Engineer: The target is the flagellar basal-body rod protein FlgC from Alphaproteobacteria, with this sequence: MAGNLSVSADIAVSGMKAQSERLRIISENMANADSIGIRPGEDPYRRQVVTFKDYIDKETGAKMVKVDKVVPDESQFPLKYDPNHPAANAEGYVAMPNVNPLIEMMDLKEAQRSYDANLSMMQTARDMNSKVLDLLK

The starting nanobody, numbered sequentially along its chain, is: QVQLVESGGGLVQPGGSLRLSCAASRSITSFNIVGWYRQAPGKERESVASHFGDYETHYADSVKGRFTISRDNAKNTVYLQMNSLKPEDTAVYYCTTFDIWGGELSWGQGTQVTVSS

Analyst: All structures here, and all verdicts on whether binding rises, falls or holds, are computed rather than measured.

Engineer: The binder's Phe98, in CDR3, rests against the target's Ser27, Met30 and Leu108. Is binding impaired by F98V?

Analyst: Yes, it's predicted to be severely impaired, and no reliable binding arrangement emerges. Valine is still hydrophobic, but probably too short to bridge the two target helices that the ring touches.

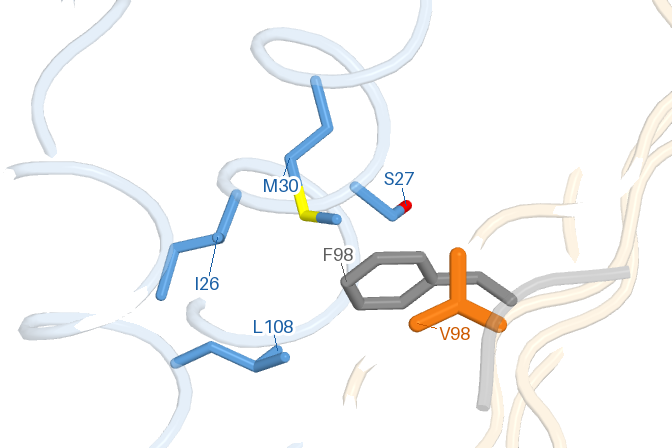
F98V beside the target's Ser27, Met30 and Leu108, with the old side chain gray, the new one orange and target residues blue. In every panel, a dashed line is a polar contact in that particular model; the text goes by what most predictions agree on, which may be fewer bonds.

Engineer: What's the likely effect of I33M/F98E/G102R? Besides Phe98, that replaces CDR1's Ile33, which touches the target's Leu23, and CDR3's Gly102, which grazes its Met105.

Analyst: Likely a large loss in binding, with no dependable model of the complex. Burying glutamate's charge in a greasy patch is a plausible cause, but the mutations can't be separated.

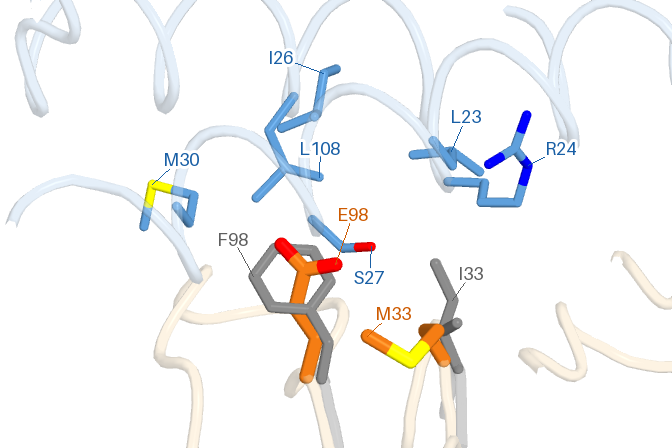
F98E and I33M overlaid on the incumbent's pose, near the target's Leu23, Met30 and Leu108.

Engineer: In CDR3, Ile100 contacts the target's Leu23, and its backbone hydrogen-bonds to Gln112. How does I100H affect the thermodynamic favourability of binding?

Analyst: It's predicted to fall steeply, and the binder's placement becomes uncertain. A flat, polar ring presumably fits against leucine less well than a branched hydrocarbon does.

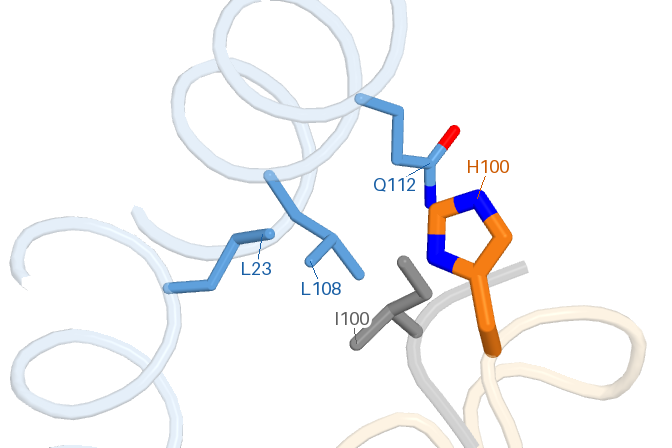
I100H overlaid on the incumbent's pose, with the target's Leu23, Leu108 and Gln112.

Engineer: CDR2's Phe52 lies against the target's Ser20, Leu23 and Tyr115. Does F52L impair binding?

Analyst: Yes, the prediction is plainly worse. Leucine keeps Ser20 and Tyr115 but no longer reaches Leu23, which may explain the loss. New contacts from the binder's Tyr55 to the target's Met122, and from its Glu56 to Lys17, evidently don't compensate.

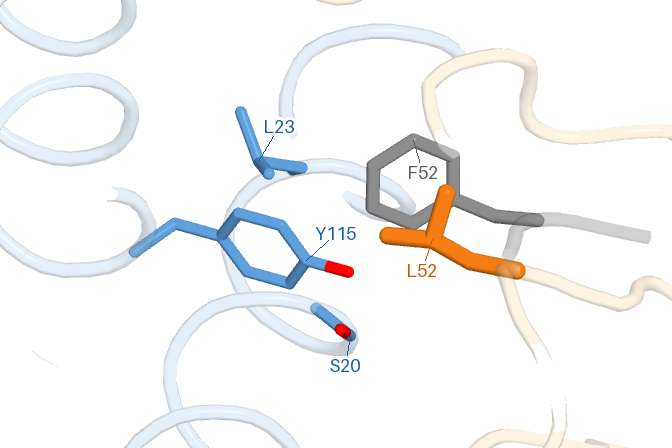
F52L among the target's Ser20, Leu23 and Tyr115.

Engineer: What's the likely effect of F52M/E56D/G103D? Phe52's neighbour Glu56 touches the target's Ser20 and sits near its like-charged Glu21, while CDR3's Gly103 skims Met30, Met105 and Leu108.

Analyst: Likely a heavy loss in binding, and no trustworthy complex appears. Aspartate at 103 would put a charge beside hydrophobic side chains, though any of these mutations could be responsible.

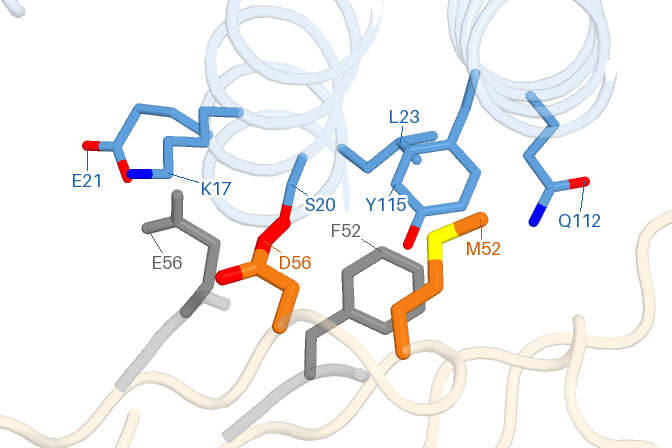
F52M and E56D near the target's Ser20, Glu21, Leu23 and Tyr115.

Engineer: Back to the ring against the target's Ser27, Met30 and Leu108. How is the favourability of binding affected by F98D alone?

Analyst: The computed favourability drops sharply, with no convincing pose. Aspartate is short and charged, so it probably gives up the packing and pays to shed its water as well.

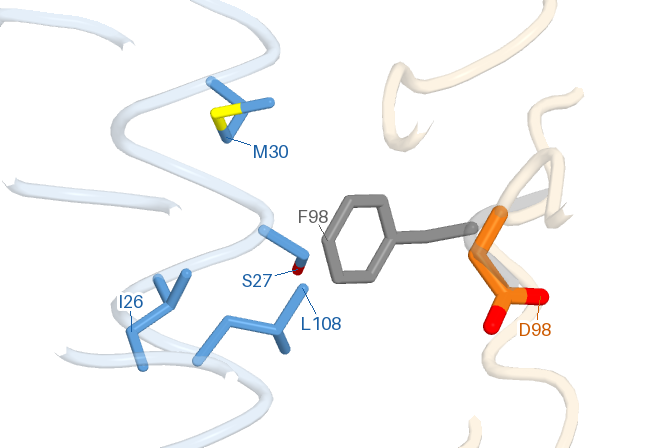
F98D overlaid on the incumbent's pose, facing the target's Ser27, Met30 and Leu108.

Engineer: E56Y removes the binder's acid that touches the target's Ser20 and lies near Glu21. Is binding impaired?

Analyst: Yes, badly, according to the prediction, and the binder has no clear placement. Removing a like charge ought to help, so the ring's bulk may be the trouble, but the contacts don't settle it.

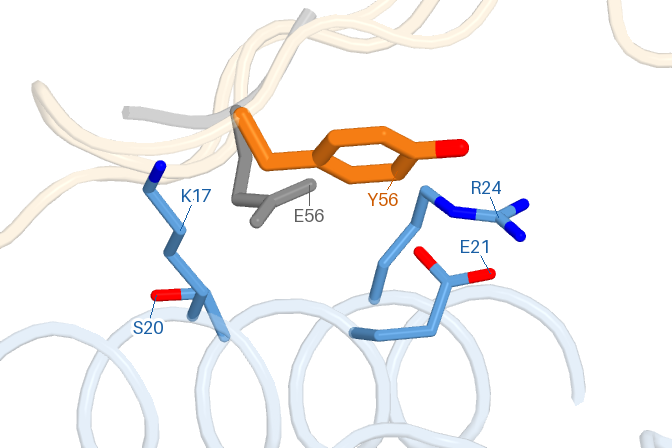
E56Y overlaid on the incumbent's pose, near the target's Lys17, Ser20, Glu21 and Arg24.

Engineer: Trp101 in CDR3 leans on the target's Gln112 and hydrogen-bonds to it through the backbone. What's the likely effect of W101R?

Analyst: Likely a clear gain in binding, so this variant becomes the incumbent. Arginine only brushes Gln112, and Ile100 loses its backbone bond to that residue, while the binder's Glu56 now touches the target's Glu21 and Arg24. These contacts don't readily explain the gain, but the tryptophan appears dispensable.

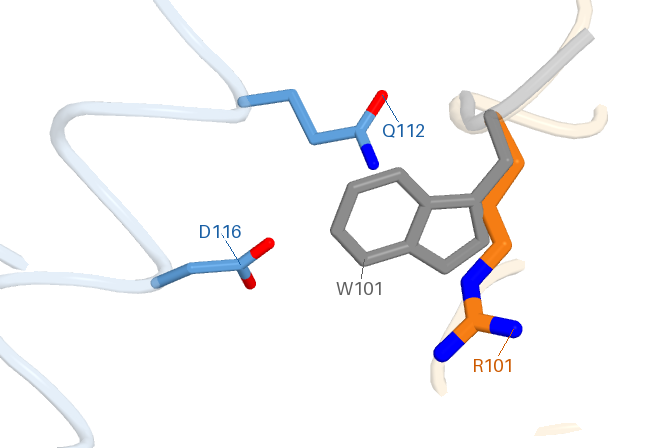
W101R with the target's Gln112 and Asp116.

Engineer: With Arg101 carried forward, Ile100 still touches the target's Leu23. How does I100F affect the favourability of binding?

Analyst: It's predicted to go down a long way, although phenylalanine keeps Leu23 and adds Leu108 and Gln112. More contact needn't mean a better fit, and this spot may need isoleucine's compact shape.

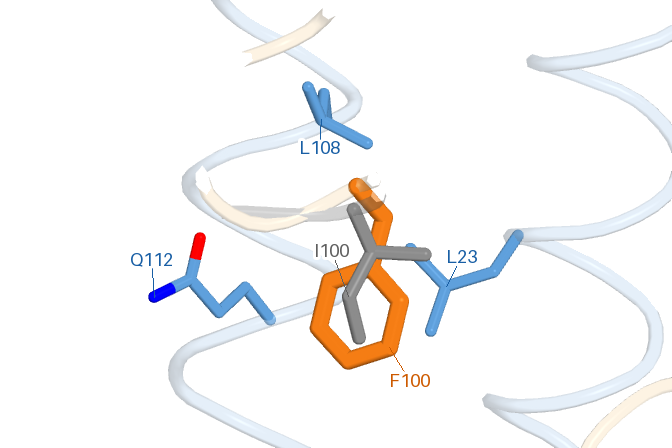
I100F among the target's Leu23, Leu108 and Gln112.

Engineer: Is binding impaired by I100R, at that same contact with the target's Leu23?

Analyst: Yes, a severe loss is expected, and the complex can't be modelled with confidence. Arginine is long and charged. Together with histidine and phenylalanine, it suggests that this position tolerates neither extra bulk nor, probably, polarity.

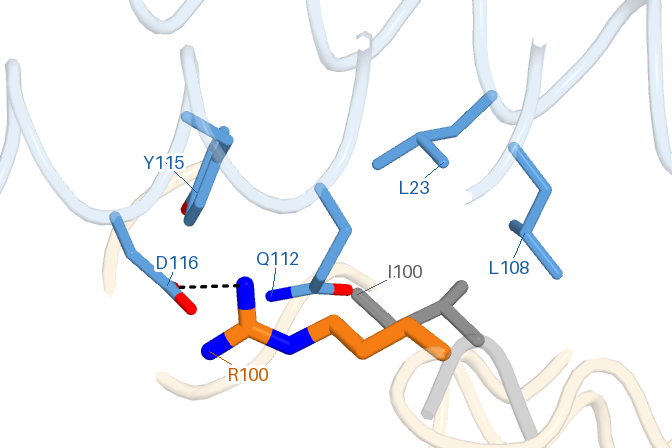
I100R near the target's Leu23, Leu108, Gln112 and Asp116.

Engineer: F98Y adds a hydroxyl to the ring that meets the target's Ser27, Met30 and Leu108. What's the likely effect?

Analyst: Likely a large loss in binding, with no reliable pose. The hydroxyl may lack room or a hydrogen-bond partner. Since smaller and acidic replacements also fare poorly, the site seems closely matched to phenylalanine.

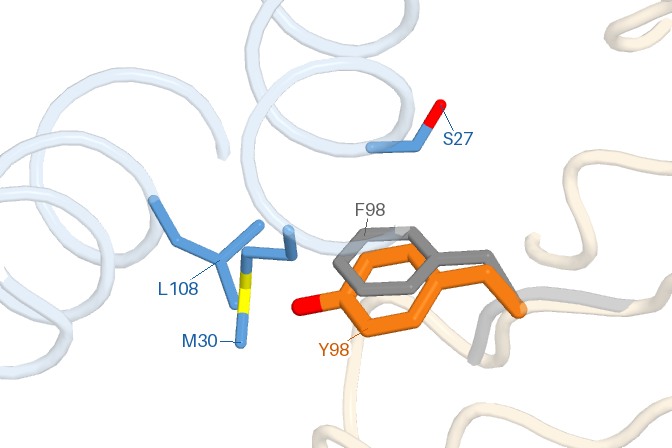
F98Y overlaid on the incumbent's pose, beside the target's Ser27, Met30 and Leu108.

Engineer: The binder's Leu105, late in CDR3, covers the target's Ala31. How is the favourability of binding affected by L105P?

Analyst: It plunges in the prediction, leaving the pose uncertain. Proline restricts the backbone and lacks an amide hydrogen, so it could distort the loop as well as uncover Ala31.

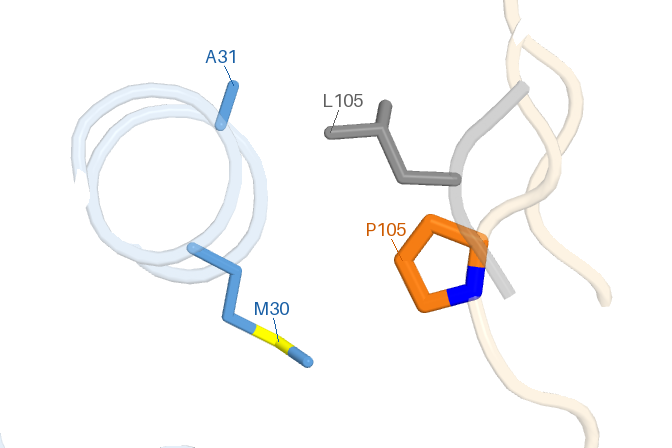
L105P next to the target's Met30 and Ala31.

Engineer: CDR1's Phe31 barely reaches the target's Asp116. In CDR2, Phe52 touches Ser20, Leu23 and Tyr115, and Tyr55 touches Val13, Met16 and Lys17. Is binding impaired by F31R/F52L/Y55M?

Analyst: Not at all; it's predicted to be clearly enhanced, and this is the new incumbent. Arg31 forms a salt bridge with Asp116, Leu52 keeps Ser20 and Tyr115, and Met55 lies along Met16, Lys17, Ser20 and Tyr115. The binder's His58 gains a hydrogen bond to the target's Arg24. Its Glu56 leaves Ser20 and the like-charged Glu21, while its Arg45 loses a salt bridge to Asp34.

F52L alone was unfavourable in the starting design, so the new charge pair or the flexible methionine may outweigh it, but no variant isolates either.

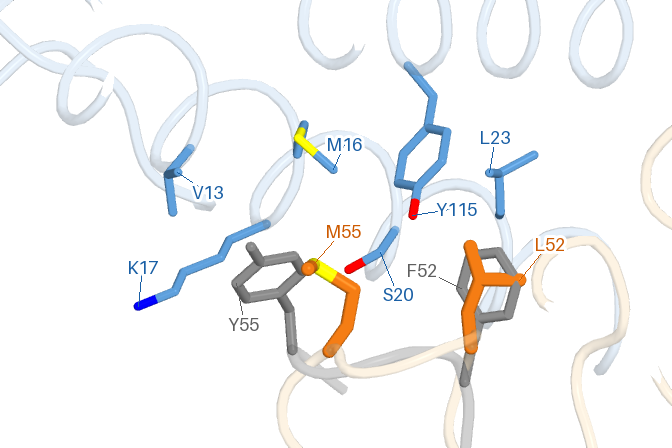
Y55M and F52L near the target's Met16, Lys17, Ser20, Leu23 and Tyr115.

Engineer: In this incumbent's model, the backbone of Arg101 hydrogen-bonds to the target's Gln112. What's the likely effect of R101T?

Analyst: Likely a clear gain in binding, and the variant takes over as incumbent. Threonine makes only glancing contact with Gln112, so new contacts don't account for it. Going from tryptophan to arginine to threonine, perhaps less bulk lets the loop settle more easily.

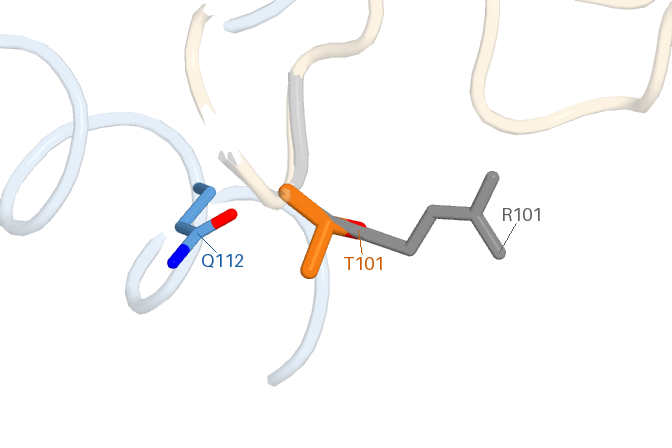
R101T beside the target's Gln112.

Engineer: With Thr101 retained, Gly103 lightly touches the target's Met30, Met105 and Leu108. How does G103S affect the favourability of binding?

Analyst: The computed favourability falls sharply. Serine still skims Met105 and Leu108 but not Met30, and the binder's Ile100 now meets Leu108. Such small shifts hardly explain the loss, though the loop may need a backbone shape that only glycine adopts easily.

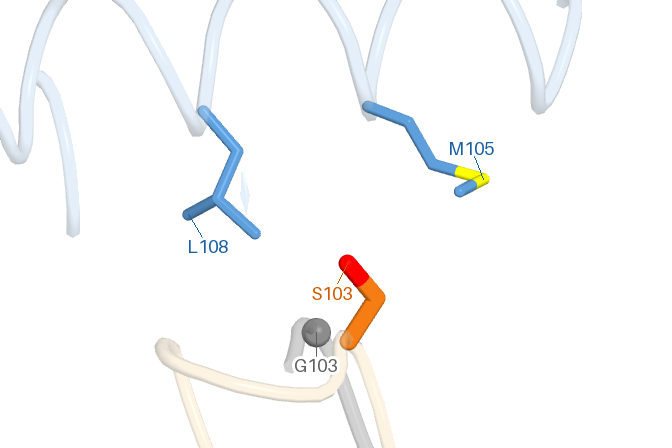
G103S near the target's Met105 and Leu108.

Engineer: The binder's Leu52 contacts the target's Ser20 and Tyr115, Thr101 grazes Gln112, and Leu105 covers Ala31. Is binding impaired by L52R/T101I/L105D?

Analyst: Yes, it's predicted to suffer greatly, and no credible complex emerges. Replacing packed leucines with charges is probably costly, but the blame can't be assigned to one mutation.

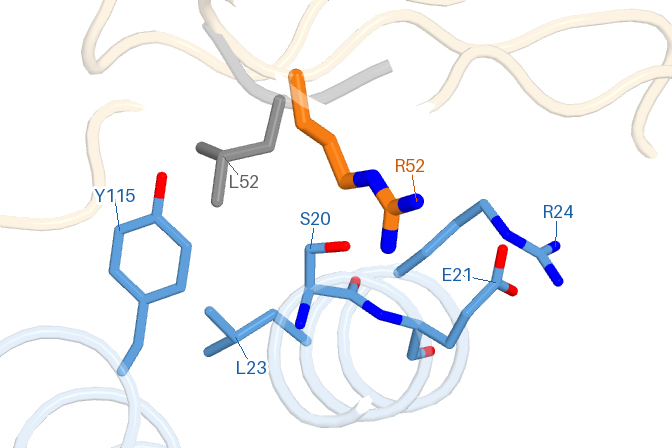
L52R overlaid on the incumbent's pose, near the target's Ser20, Leu23, Arg24 and Tyr115.

Engineer: What's the likely effect of I33T/L52Y/I100H? Both isoleucines touch the target's Leu23, and Leu52 touches its Ser20 and Tyr115.

Analyst: Likely a major loss in binding, without a dependable pose. The hydrophobic cover around Leu23 becomes more polar. I100H alone was very damaging in the starting design and may suffice here, so this says little about the other two.

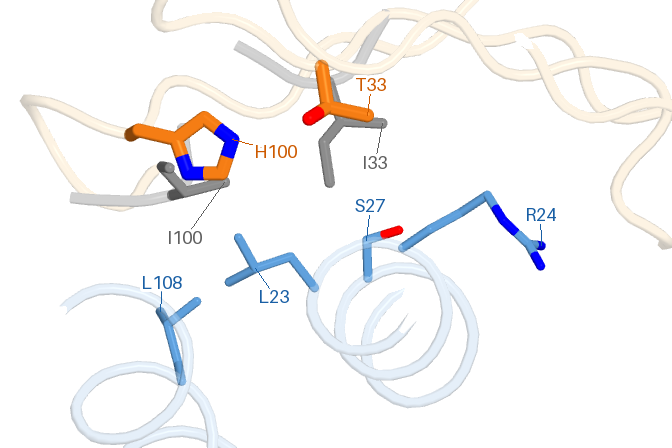
I100H and I33T overlaid on the incumbent's pose, with the target's Leu23, Arg24, Ser27 and Leu108.

Engineer: G103L puts a hydrophobic side chain where glycine skims the target's Met30, Met105 and Leu108. How is the favourability of binding affected?

Analyst: It's predicted to drop steeply, even though leucine packs against Met105 and Leu108. A small polar residue and a larger greasy one both do poorly, which suggests that glycine's backbone freedom or lack of a side chain is what matters.

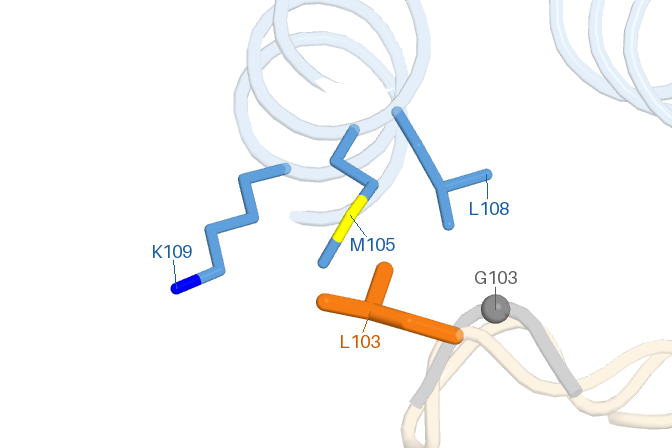
G103L near the target's Met105, Leu108 and Lys109.

Engineer: Which design comes out best overall?

Analyst: The one carrying F31R/F52L/Y55M/W101T, which has a confidently modelled interface and is predicted to bind far better than the start. Its sequence is: QVQLVESGGGLVQPGGSLRLSCAASRSITSRNIVGWYRQAPGKERESVASHLGDMETHYADSVKGRFTISRDNAKNTVYLQMNSLKPEDTAVYYCTTFDITGGELSWGQGTQVTVSS

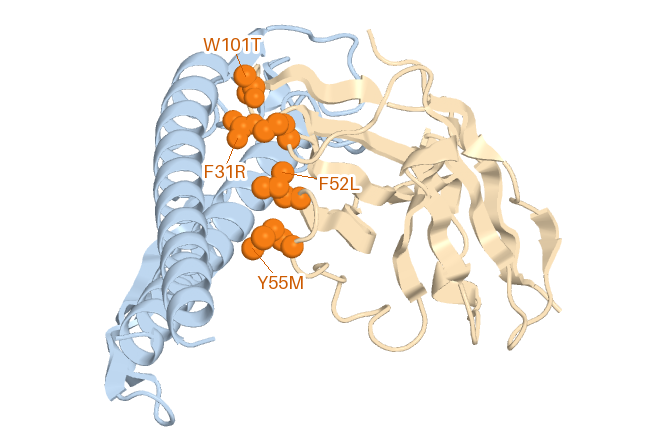
The whole final complex, with the target pale blue, the binder pale orange and the side chains that differ from the start as orange spheres.

Engineer: What does this target want from a binder?

Analyst: The predictions favor a closely fitted hydrophobic centre on its helices. That means the binder's Phe98 against the target's Ser27, Met30 and Leu108, with Ile33 and Ile100 on Leu23. The binder's Leu105 and framework residues Tyr37 and Trp107 cover Ala31. In CDR2, Leu52 meets Ser20 and Tyr115, and Met55 meets Met16, Lys17 and Ser20, although leucine is supported only in combination.

Around that centre, the best model has complementary polar partners. The binder's Arg31 pairs with the target's Asp116, His58 bonds to Arg24, and Ser47 bonds to Glu28. Arg45 bonds to the backbone of Ala31 and again bridges to Asp34.

The predictions also favor threonine over bulkier arginine or tryptophan at 101, and glycine at 103. They argue against charges in the hydrophobic centre, even a modest change to Phe98, larger residues at 100, tyrosine at 56 and proline at 105. On this surface, fit appears to count for more than added contact.